A glycine, the one amino acid without a side chain, leaves a low spot among the leucines and valines at this binding site on the Glr1982 protein from Gloeobacterales. Here a 74-residue minibinder is varied against that target. All structures and effects on binding below are inferred by computation, and none has been measured.

The target sequence is: MNKHRLWIPALMLLLAMAATGQTHELKANKQVGALMHIQPDDSPQAGVETIAWFGLVKRGGEPVRLAECECGLSIYKGKAAVGKAIVVPRLREGRVEGEVGSKDRLLADVTFPQAGPYTLVLTGKPKESGRFAPFKFKWVVRAT

The starting binder is: MLRLLEEYRFENIIFRVYLKTDEDGSKKYVYALFHDGVLVDAGEIVFGDDEAVIKKILRVDDHSPISLEDLLNV

Co-folded model of the target and the binder:
Amino acid sequence: MNKHRLWIPALMLLLAMAATGQTHELKANKQVGALMHIQPDDSPQAGVETIAWFGLVKRGGEPVRLAECECGLSIYKGKAAVGKAIVVPRLREGRVEGEVGSKDRLLADVTFPQAGPYTLVLTGKPKESGRFAPFKFKWVVRAT
Amino acid sequence: MLRLLEEYRFENIIFRVYLKTDEDGSKKYVYALFHDGVLVDAGEIVFGDDEAVIKKILRVDDHSPISLEDLLNV
């Protein structure tokens, strides 16, 4: 076991670094972290209804449940949340059909009407004061 | 062999998910958690488990440096 440590650091790191993977930015404040996904592979097709979903977790490890949150999702055309949202889809809890390993998440059905960038803004406040810090997270997604 | 599948970033924290293929061709998913470029945690993970990723990133300070061998022996 110890004799093999010398080759492992150099070779295994080089092999792992040669492969490319998909990169995701976590959004977080002091008490809540979030990840966003859209079918398929964060690359939605313009004009096709799809699902956006959010992993939303408190620092202590518990998920933020929809029932405890005044949560909202607003979608804006373009790379910034300016002007009117083009849609404010209803949030629900559920699993994303066809996504292995998914747990109940905050979901929304969304359609991006044209190709181009959109800004998704997820907001939330606790229904009971102090249960988590209010948040406003933004992601830019490109429909093709 | 380890193949990088996903990378999650937050400030000075990097979380990577790899596909590990054993000699017999069996596969499992493993993660590595880096804080300021230092490996501090590794283990098995369910692919697509956002809650596990978020929990580990937000609690990175619960860990201390570990060796690269610990990652490779997951």
């Amino acid at each position: 076991m110890n004799k093999h440590r010398l080759w492992i650091p150099a070779l295994m790191l080089l092999l792992a670094m040669a492969a490319t993977g998909q990169t995701h930015e976590l959004k977080a404040n002091k008490q809540v972290g979030a990840l966003m996904h859209i079918q398929p592979d964060d690359s939605p097709q313009a004009g096709v209804e799809t699902i956006a979903w959010f992993g939303l977790v408190k620092r202590g490890g518990e998920p933020v449940r929809l029932a405890e949150c005044e949560c909202g999702l607003s979608i804006y055309k373009g790379k910034a949340a300016v002007g009117k949202a083009i849609v404010v889809p209803r949030l629900r809890e559920g699993r994303v059909e066809g996504e292995v390993g998914s747990k109940d998440r905050l979901l929304a059905d969304v359609t991006f009407p044209q190709a181009g960038p959109y800004t998704l803004v997820l907001t939330g406040k606790p229904k009971e004061s102090g249960r988590f810090a209010p948040f406003k997270f933004k992601w830019v997604v490109r429909a093709t | 062999m380890l193949r990088l599948l996903e990378e999650y970033r937050f400030e000075n924290i990097i979380f990577r998910v790899y596909l590990k293929t054993d000699e017999d061709g069996s596969k499992k998913y493993v993660y590595a958690l880096f804080h300021d470029g230092v490996l501090v945690d590794a283990g098995e993970i369910v692919f697509g488990d956002d809650e596990a990723v978020i929990k580990k990133i937000l609690r990175v300070d619960d860990h201390s440096p570990i060796s690269l061998e610990d990652l490779l022996n997951v």

The binder's first strand pairs with the backbone of target Gln22, His24 and Leu26. Its first helix lies across the glycine, Gly33, and the target's neighbouring Leu26, Leu35 and Val57. Around the rim stand the target's positively charged Arg59, Lys103 and Arg105. Each design is made from the running best and compared with it, beginning with the starting binder.

What does F10K, in the binder's first strand, do? Predicted binding stays about the same, and the mutation is not kept. Binder Phe10 rests against target Leu26 and Ala28, whereas the lysine finds no lasting partner and the binder sits differently. Because the whole arrangement shifts, the tie says little about what the ring contributes in its original place.

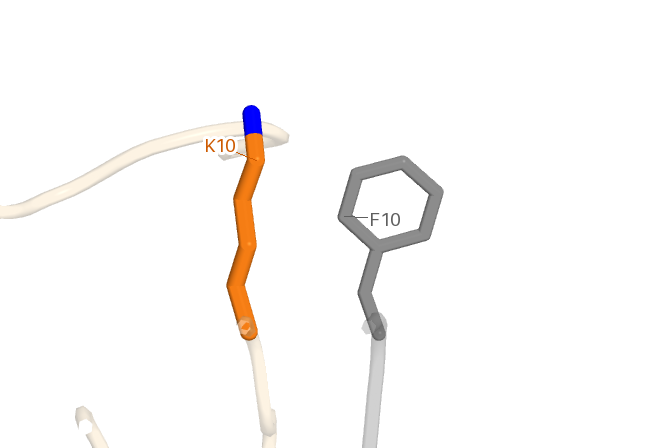
F10K is shown with the old binder overlaid on the new pose, the old side chain gray and the new one orange; target residues, blue in close-ups, are too distant to appear. Here and below, any dashes link polar atoms that lie close in one sampled model; a bond that most other predictions lack is treated as absent in the text.

How does the helix take D50H? Predicted binding is weaker. Binder Asp50 touches target Leu35 and His37 and forms a hydrogen bond with the latter, but the histidine variant cannot be placed reliably. A small, negatively charged acceptor probably suits His37 better than a bulkier, mostly neutral ring.

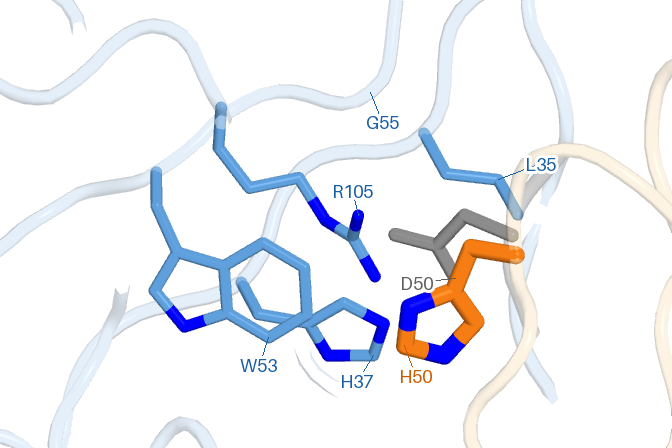
D50H is shown with target Leu35, His37, Trp53, Gly55 and Arg105.

What about K55I, which trades a charge on the helix for a hydrophobic group? It is expected to hurt badly. Binder Lys55 lies against Gly61 in a target loop, and with isoleucine the binder's position becomes uncertain. A long, flexible chain may follow that loop better than a stiff, branched one, though so modest a contact hardly explains the size of the loss.

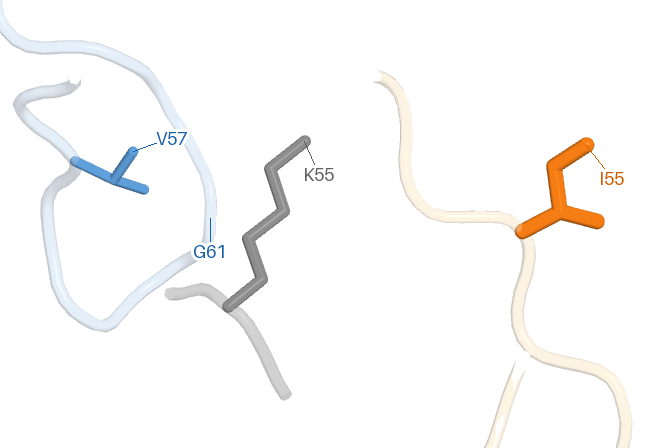
K55I is overlaid on the earlier pose beside target Val57 and Gly61.

How does a design with two conservative helix mutations, I54V and L58I, fare? Its predicted binding is far weaker. Binder Ile54 covers target Leu26, Gly33, Ala34, Leu35 and Val57, while binder Leu58 leans on target Arg59 and makes a backbone hydrogen bond to it. No dependable complex emerges for the variant. Valine may underfill the hydrophobic patch, and isoleucine branches closer to the backbone than leucine does, but their effects cannot be separated here.

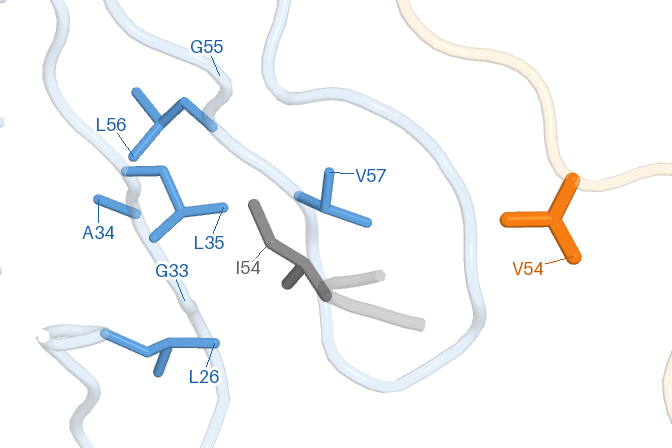
I54V is overlaid on the earlier pose among target Leu26, Gly33, Ala34, Leu35 and Val57.

What if that first helix position turns polar, with I54Q? The mutation is expected to hurt greatly. The close fit of binder Ile54 over target Gly33 gives way to an unsettled arrangement. Glutamine would bring an amide among nonpolar side chains, probably giving up hydrogen bonds to water without finding replacements.

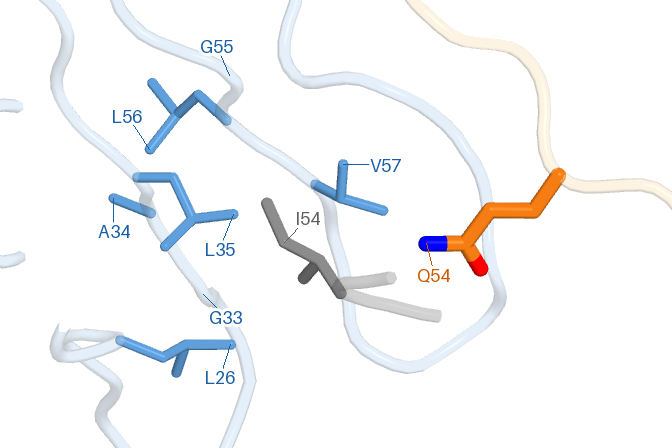
I54Q appears on the earlier pose with target Leu26, Gly33, Leu35 and Val57.

Does D49S, in the loop before the helix, help or hurt when paired with I54L? Predicted binding falls sharply. Binder Asp49 only grazes target Arg105, whereas Ile54 is central to the interface, and the variant has no trustworthy placement. Leucine matches isoleucine in size and greasiness, so shape may matter, although losing a negative charge near an arginine could also contribute.

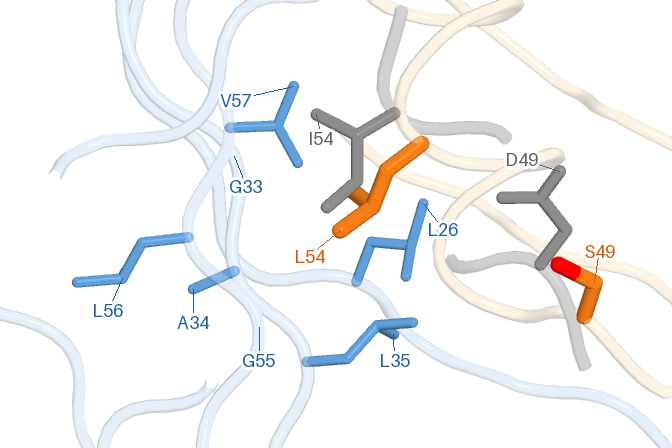
The design with I54L and D49S is shown near target Leu26, Gly33, Leu35 and Val57.

And a small side chain in the helix, with I54S? Binding is predicted to be much weaker. Where binder Ile54 spans the surface from target Leu26 to Val57, the serine version finds no clear seat. Serine is both short and polar, so it probably leaves a gap and puts a hydroxyl in oily surroundings.

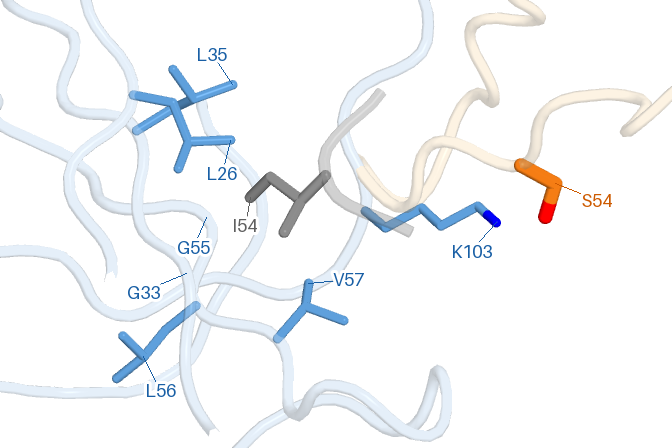
I54S is set on the earlier pose with target Leu26, Gly33, Leu35, Val57 and Lys103.

One helical turn along, what comes of L58Y? This is expected to hurt considerably. Binder Leu58 sits against target Arg59 and hydrogen-bonds to it through the backbone, while the tyrosine complex is too uncertain to read. One possibility is that the hydroxyl at the tip of the long ring finds neither room nor a partner.

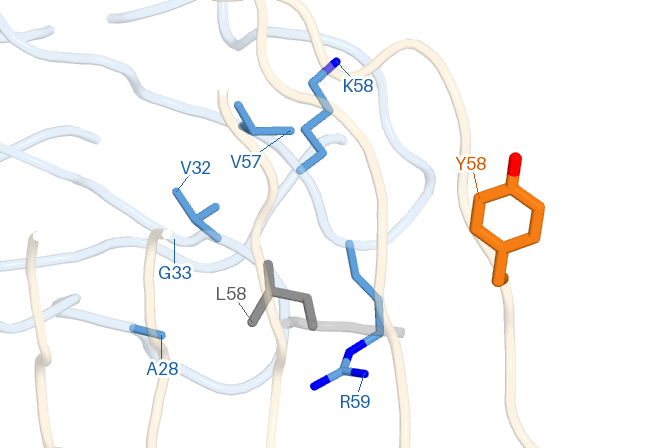
L58Y is overlaid on the earlier pose near target Ala28, Val32, Gly33 and Arg59.

Back on the first strand, how does L5T do? Predicted binding is stronger, and this design becomes the running best. Binder Leu5 shares a backbone hydrogen bond with target Gln22, yet Thr5 only brushes that residue in this model, so the contacts do not explain the gain. Threonine generally favors strands and may steady the binder's pairing edge.

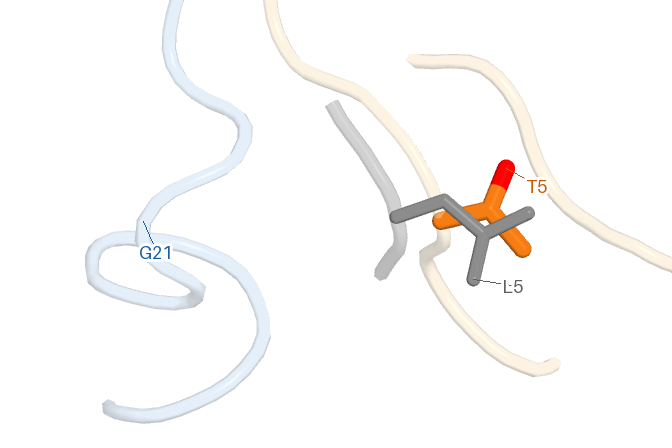
L5T is shown beside target Gly21.

With Thr5 in place, what follows from I54V and L58V in the helix? Together they are expected to hurt severely. In the running best, binder Ile54 still covers the hydrophobic patch, and Leu58 lightly meets target Ala28, Gly33 and Arg59. The double variant cannot be positioned with any certainty. Valine shortens both side chains and is a mediocre helix former, so either mutation could be responsible.

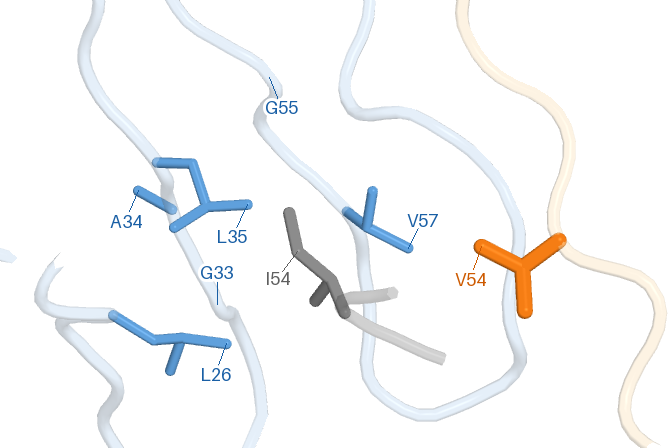
I54V is laid over the earlier pose with target Leu26, Gly33, Ala34, Leu35 and Val57.

What do two new aspartates bring, G48D in the loop and E51D in the helix? Predicted binding is far weaker. Binder Gly48 skims target Val100 and Arg105, while Asp48 holds no stable contact. Binder residue 51 stays against target Val57, and its salt bridge moves from Lys103 to Arg105. These small shifts do not account for the loss. The loop may need a backbone shape that glycine adopts easily, but this design does not isolate that effect.

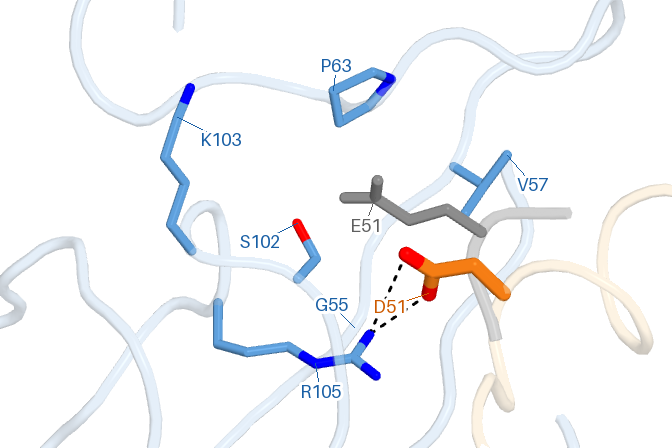
E51D is shown with target Val57, Pro63, Lys103 and Arg105.

How do larger aromatic groups fare, with F47W in the loop and I54Y in the helix? The design loses a great deal of predicted binding. Binder Phe47 hardly reaches target Val100, Ile54 sits directly over the target's strands, and the variant yields no convincing complex. A tyrosine too large for that space is a plausible cause, though the tryptophan may share the blame.

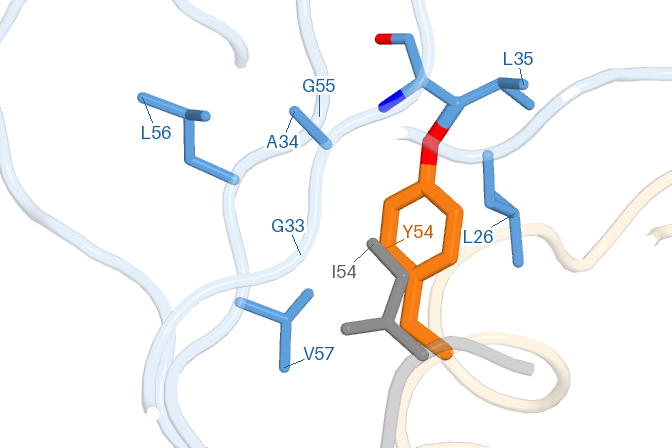
I54Y is shown among target Leu26, Gly33, Ala34, Leu35 and Val57.

What happens when I57V trims a carbon from the helix? The mutation is expected to help, and it joins Thr5 in the running best. Binder residue 57 touches target Leu26 both before and after. The differences lie elsewhere: binder Phe10 now reaches target Lys27, and the binder's own Arg59 settles against target Arg59 despite their like charges. The smaller side chain may let the helix seat a little differently.

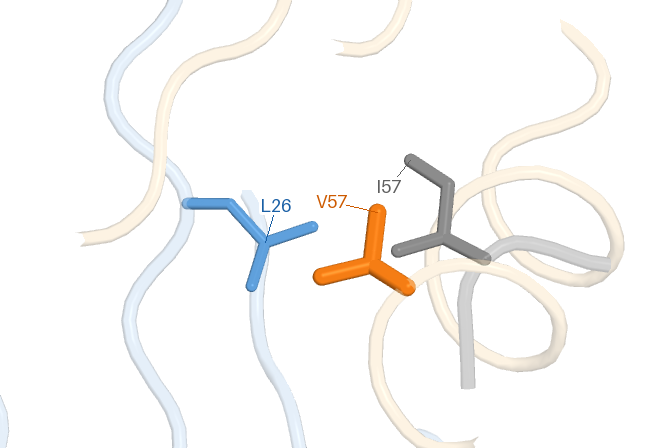
I57V is shown next to target Leu26.

Next door in the helix, what does L58S do? Predicted binding drops steeply. Binder Leu58 now lies against target Val32, Gly33 and Arg59, with a backbone hydrogen bond to the arginine, whereas the serine variant has no well-defined position. Serine offers the same backbone groups, which suggests that the missing nonpolar side chain is what matters.

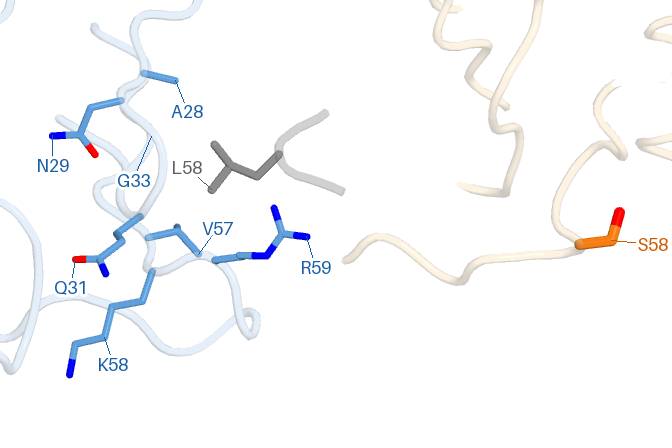
L58S is placed on the earlier pose near target Ala28, Gly33, Val57 and Arg59.

Does lengthening an acid farther along the helix, with D62E, make a difference? Predicted binding is essentially unchanged, so the running best stays. Binder Asp62 scarcely meets target Arg59, while the longer glutamate forms a salt bridge with it. Exposed ion pairs compete with water and restrict flexible side chains, which may cancel the benefit.

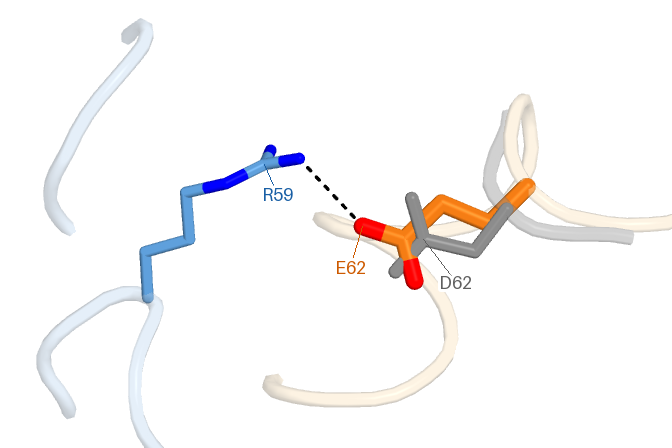
D62E is shown with target Arg59.

What if E51D and D62E are made together in the helix? Binding is predicted to be stronger, and both pass into the running best. Binder Glu51 touches only target Val57 in the preceding model; Asp51 keeps that contact and forms salt bridges with target Lys103 and Arg105. Binder Glu62 pairs with target Arg59, as does the unchanged binder Asp61. Since D62E alone is neutral, E51D appears to supply the gain, either itself or in cooperation with Glu62. That also casts suspicion on G48D in the earlier pair, although the surrounding sequence differs.

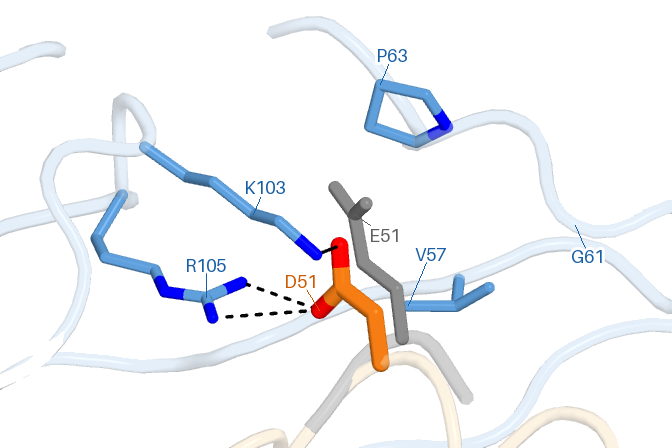
E51D appears with target Val57, Gly61, Pro63, Lys103 and Arg105.

How does the helix respond to L58F? Predicted binding holds about level, and leucine is retained. Binder Phe58 preserves the contacts with target Val32, Gly33 and Arg59, including the backbone hydrogen bond, and adds Ala28. Binder Val53 and Ile54 pick up target Leu35 and Leu26 respectively, but binder Phe10 leaves target Lys27 and the two Arg59 side chains part. Gains and losses seem to balance. A ring can evidently fit, which points to the hydroxyl as tyrosine's likely problem.

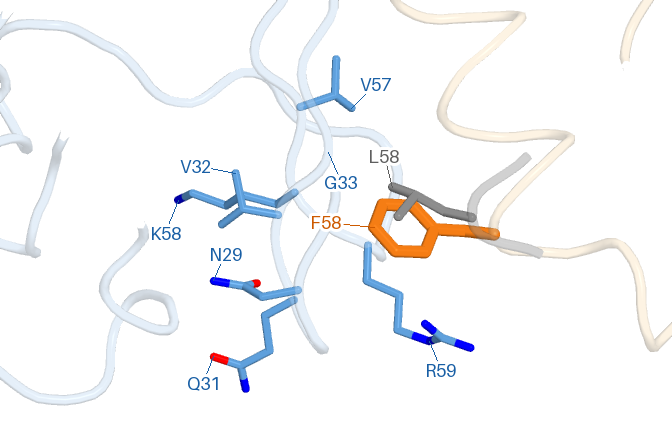
L58F is shown near target Asn29, Gln31, Val32, Gly33 and Arg59.

What results from T5L in the strand together with L58H in the helix? The pair is expected to hurt heavily. In the running best, binder Thr5 pairs with the backbone of target Gln22 and Leu58 covers target Val32, Gly33 and Arg59; the variant's placement is unresolved. It undoes a helpful mutation and puts a polar ring at a nonpolar contact, and both may contribute.

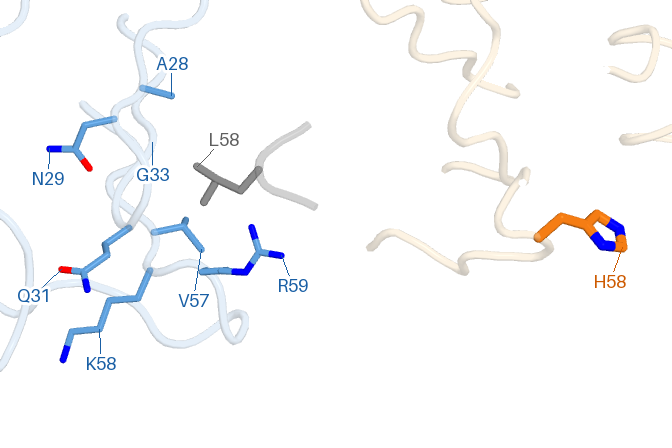
L58H is overlaid on the earlier pose near target Ala28, Gly33, Val57 and Arg59.

The best design overall carries L5T, E51D, I57V and D62E, and its predicted binding is far stronger than that of the start. Its sequence is: MLRLTEEYRFENIIFRVYLKTDEDGSKKYVYALFHDGVLVDAGEIVFGDDDAVIKKVLRVDEHSPISLEDLLNV

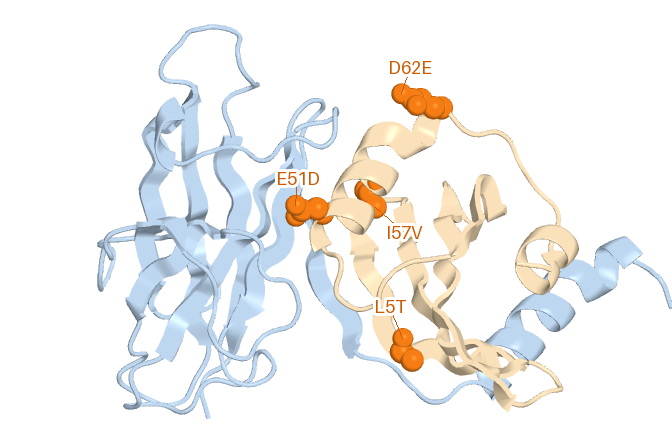
The final complex shows the target in pale blue and the binder in pale orange, with side chains that differ from the start as orange spheres.

The predictions favor a binder that pairs a strand with target Gln22, His24 and Leu26, with threonine preferred over leucine at binder position 5, and lays a closely fitted helix over target Gly33. On that helix they favor isoleucine at 54, valine at 57, and leucine or phenylalanine at 58. Around this core, they favor binder Asp50 facing target His37, Lys55 along the target's Gly61 loop, and Asp51 near target Lys103 and Arg105, combined with Glu62 near target Arg59.

They argue against polar side chains at binder positions 54 and 58, histidine at 50, isoleucine at 55 and, less certainly, aspartate in place of Gly48. Binder Ile54 deserves particular care, since every design that replaces it, alone or with another mutation, is predicted to bind far more weakly.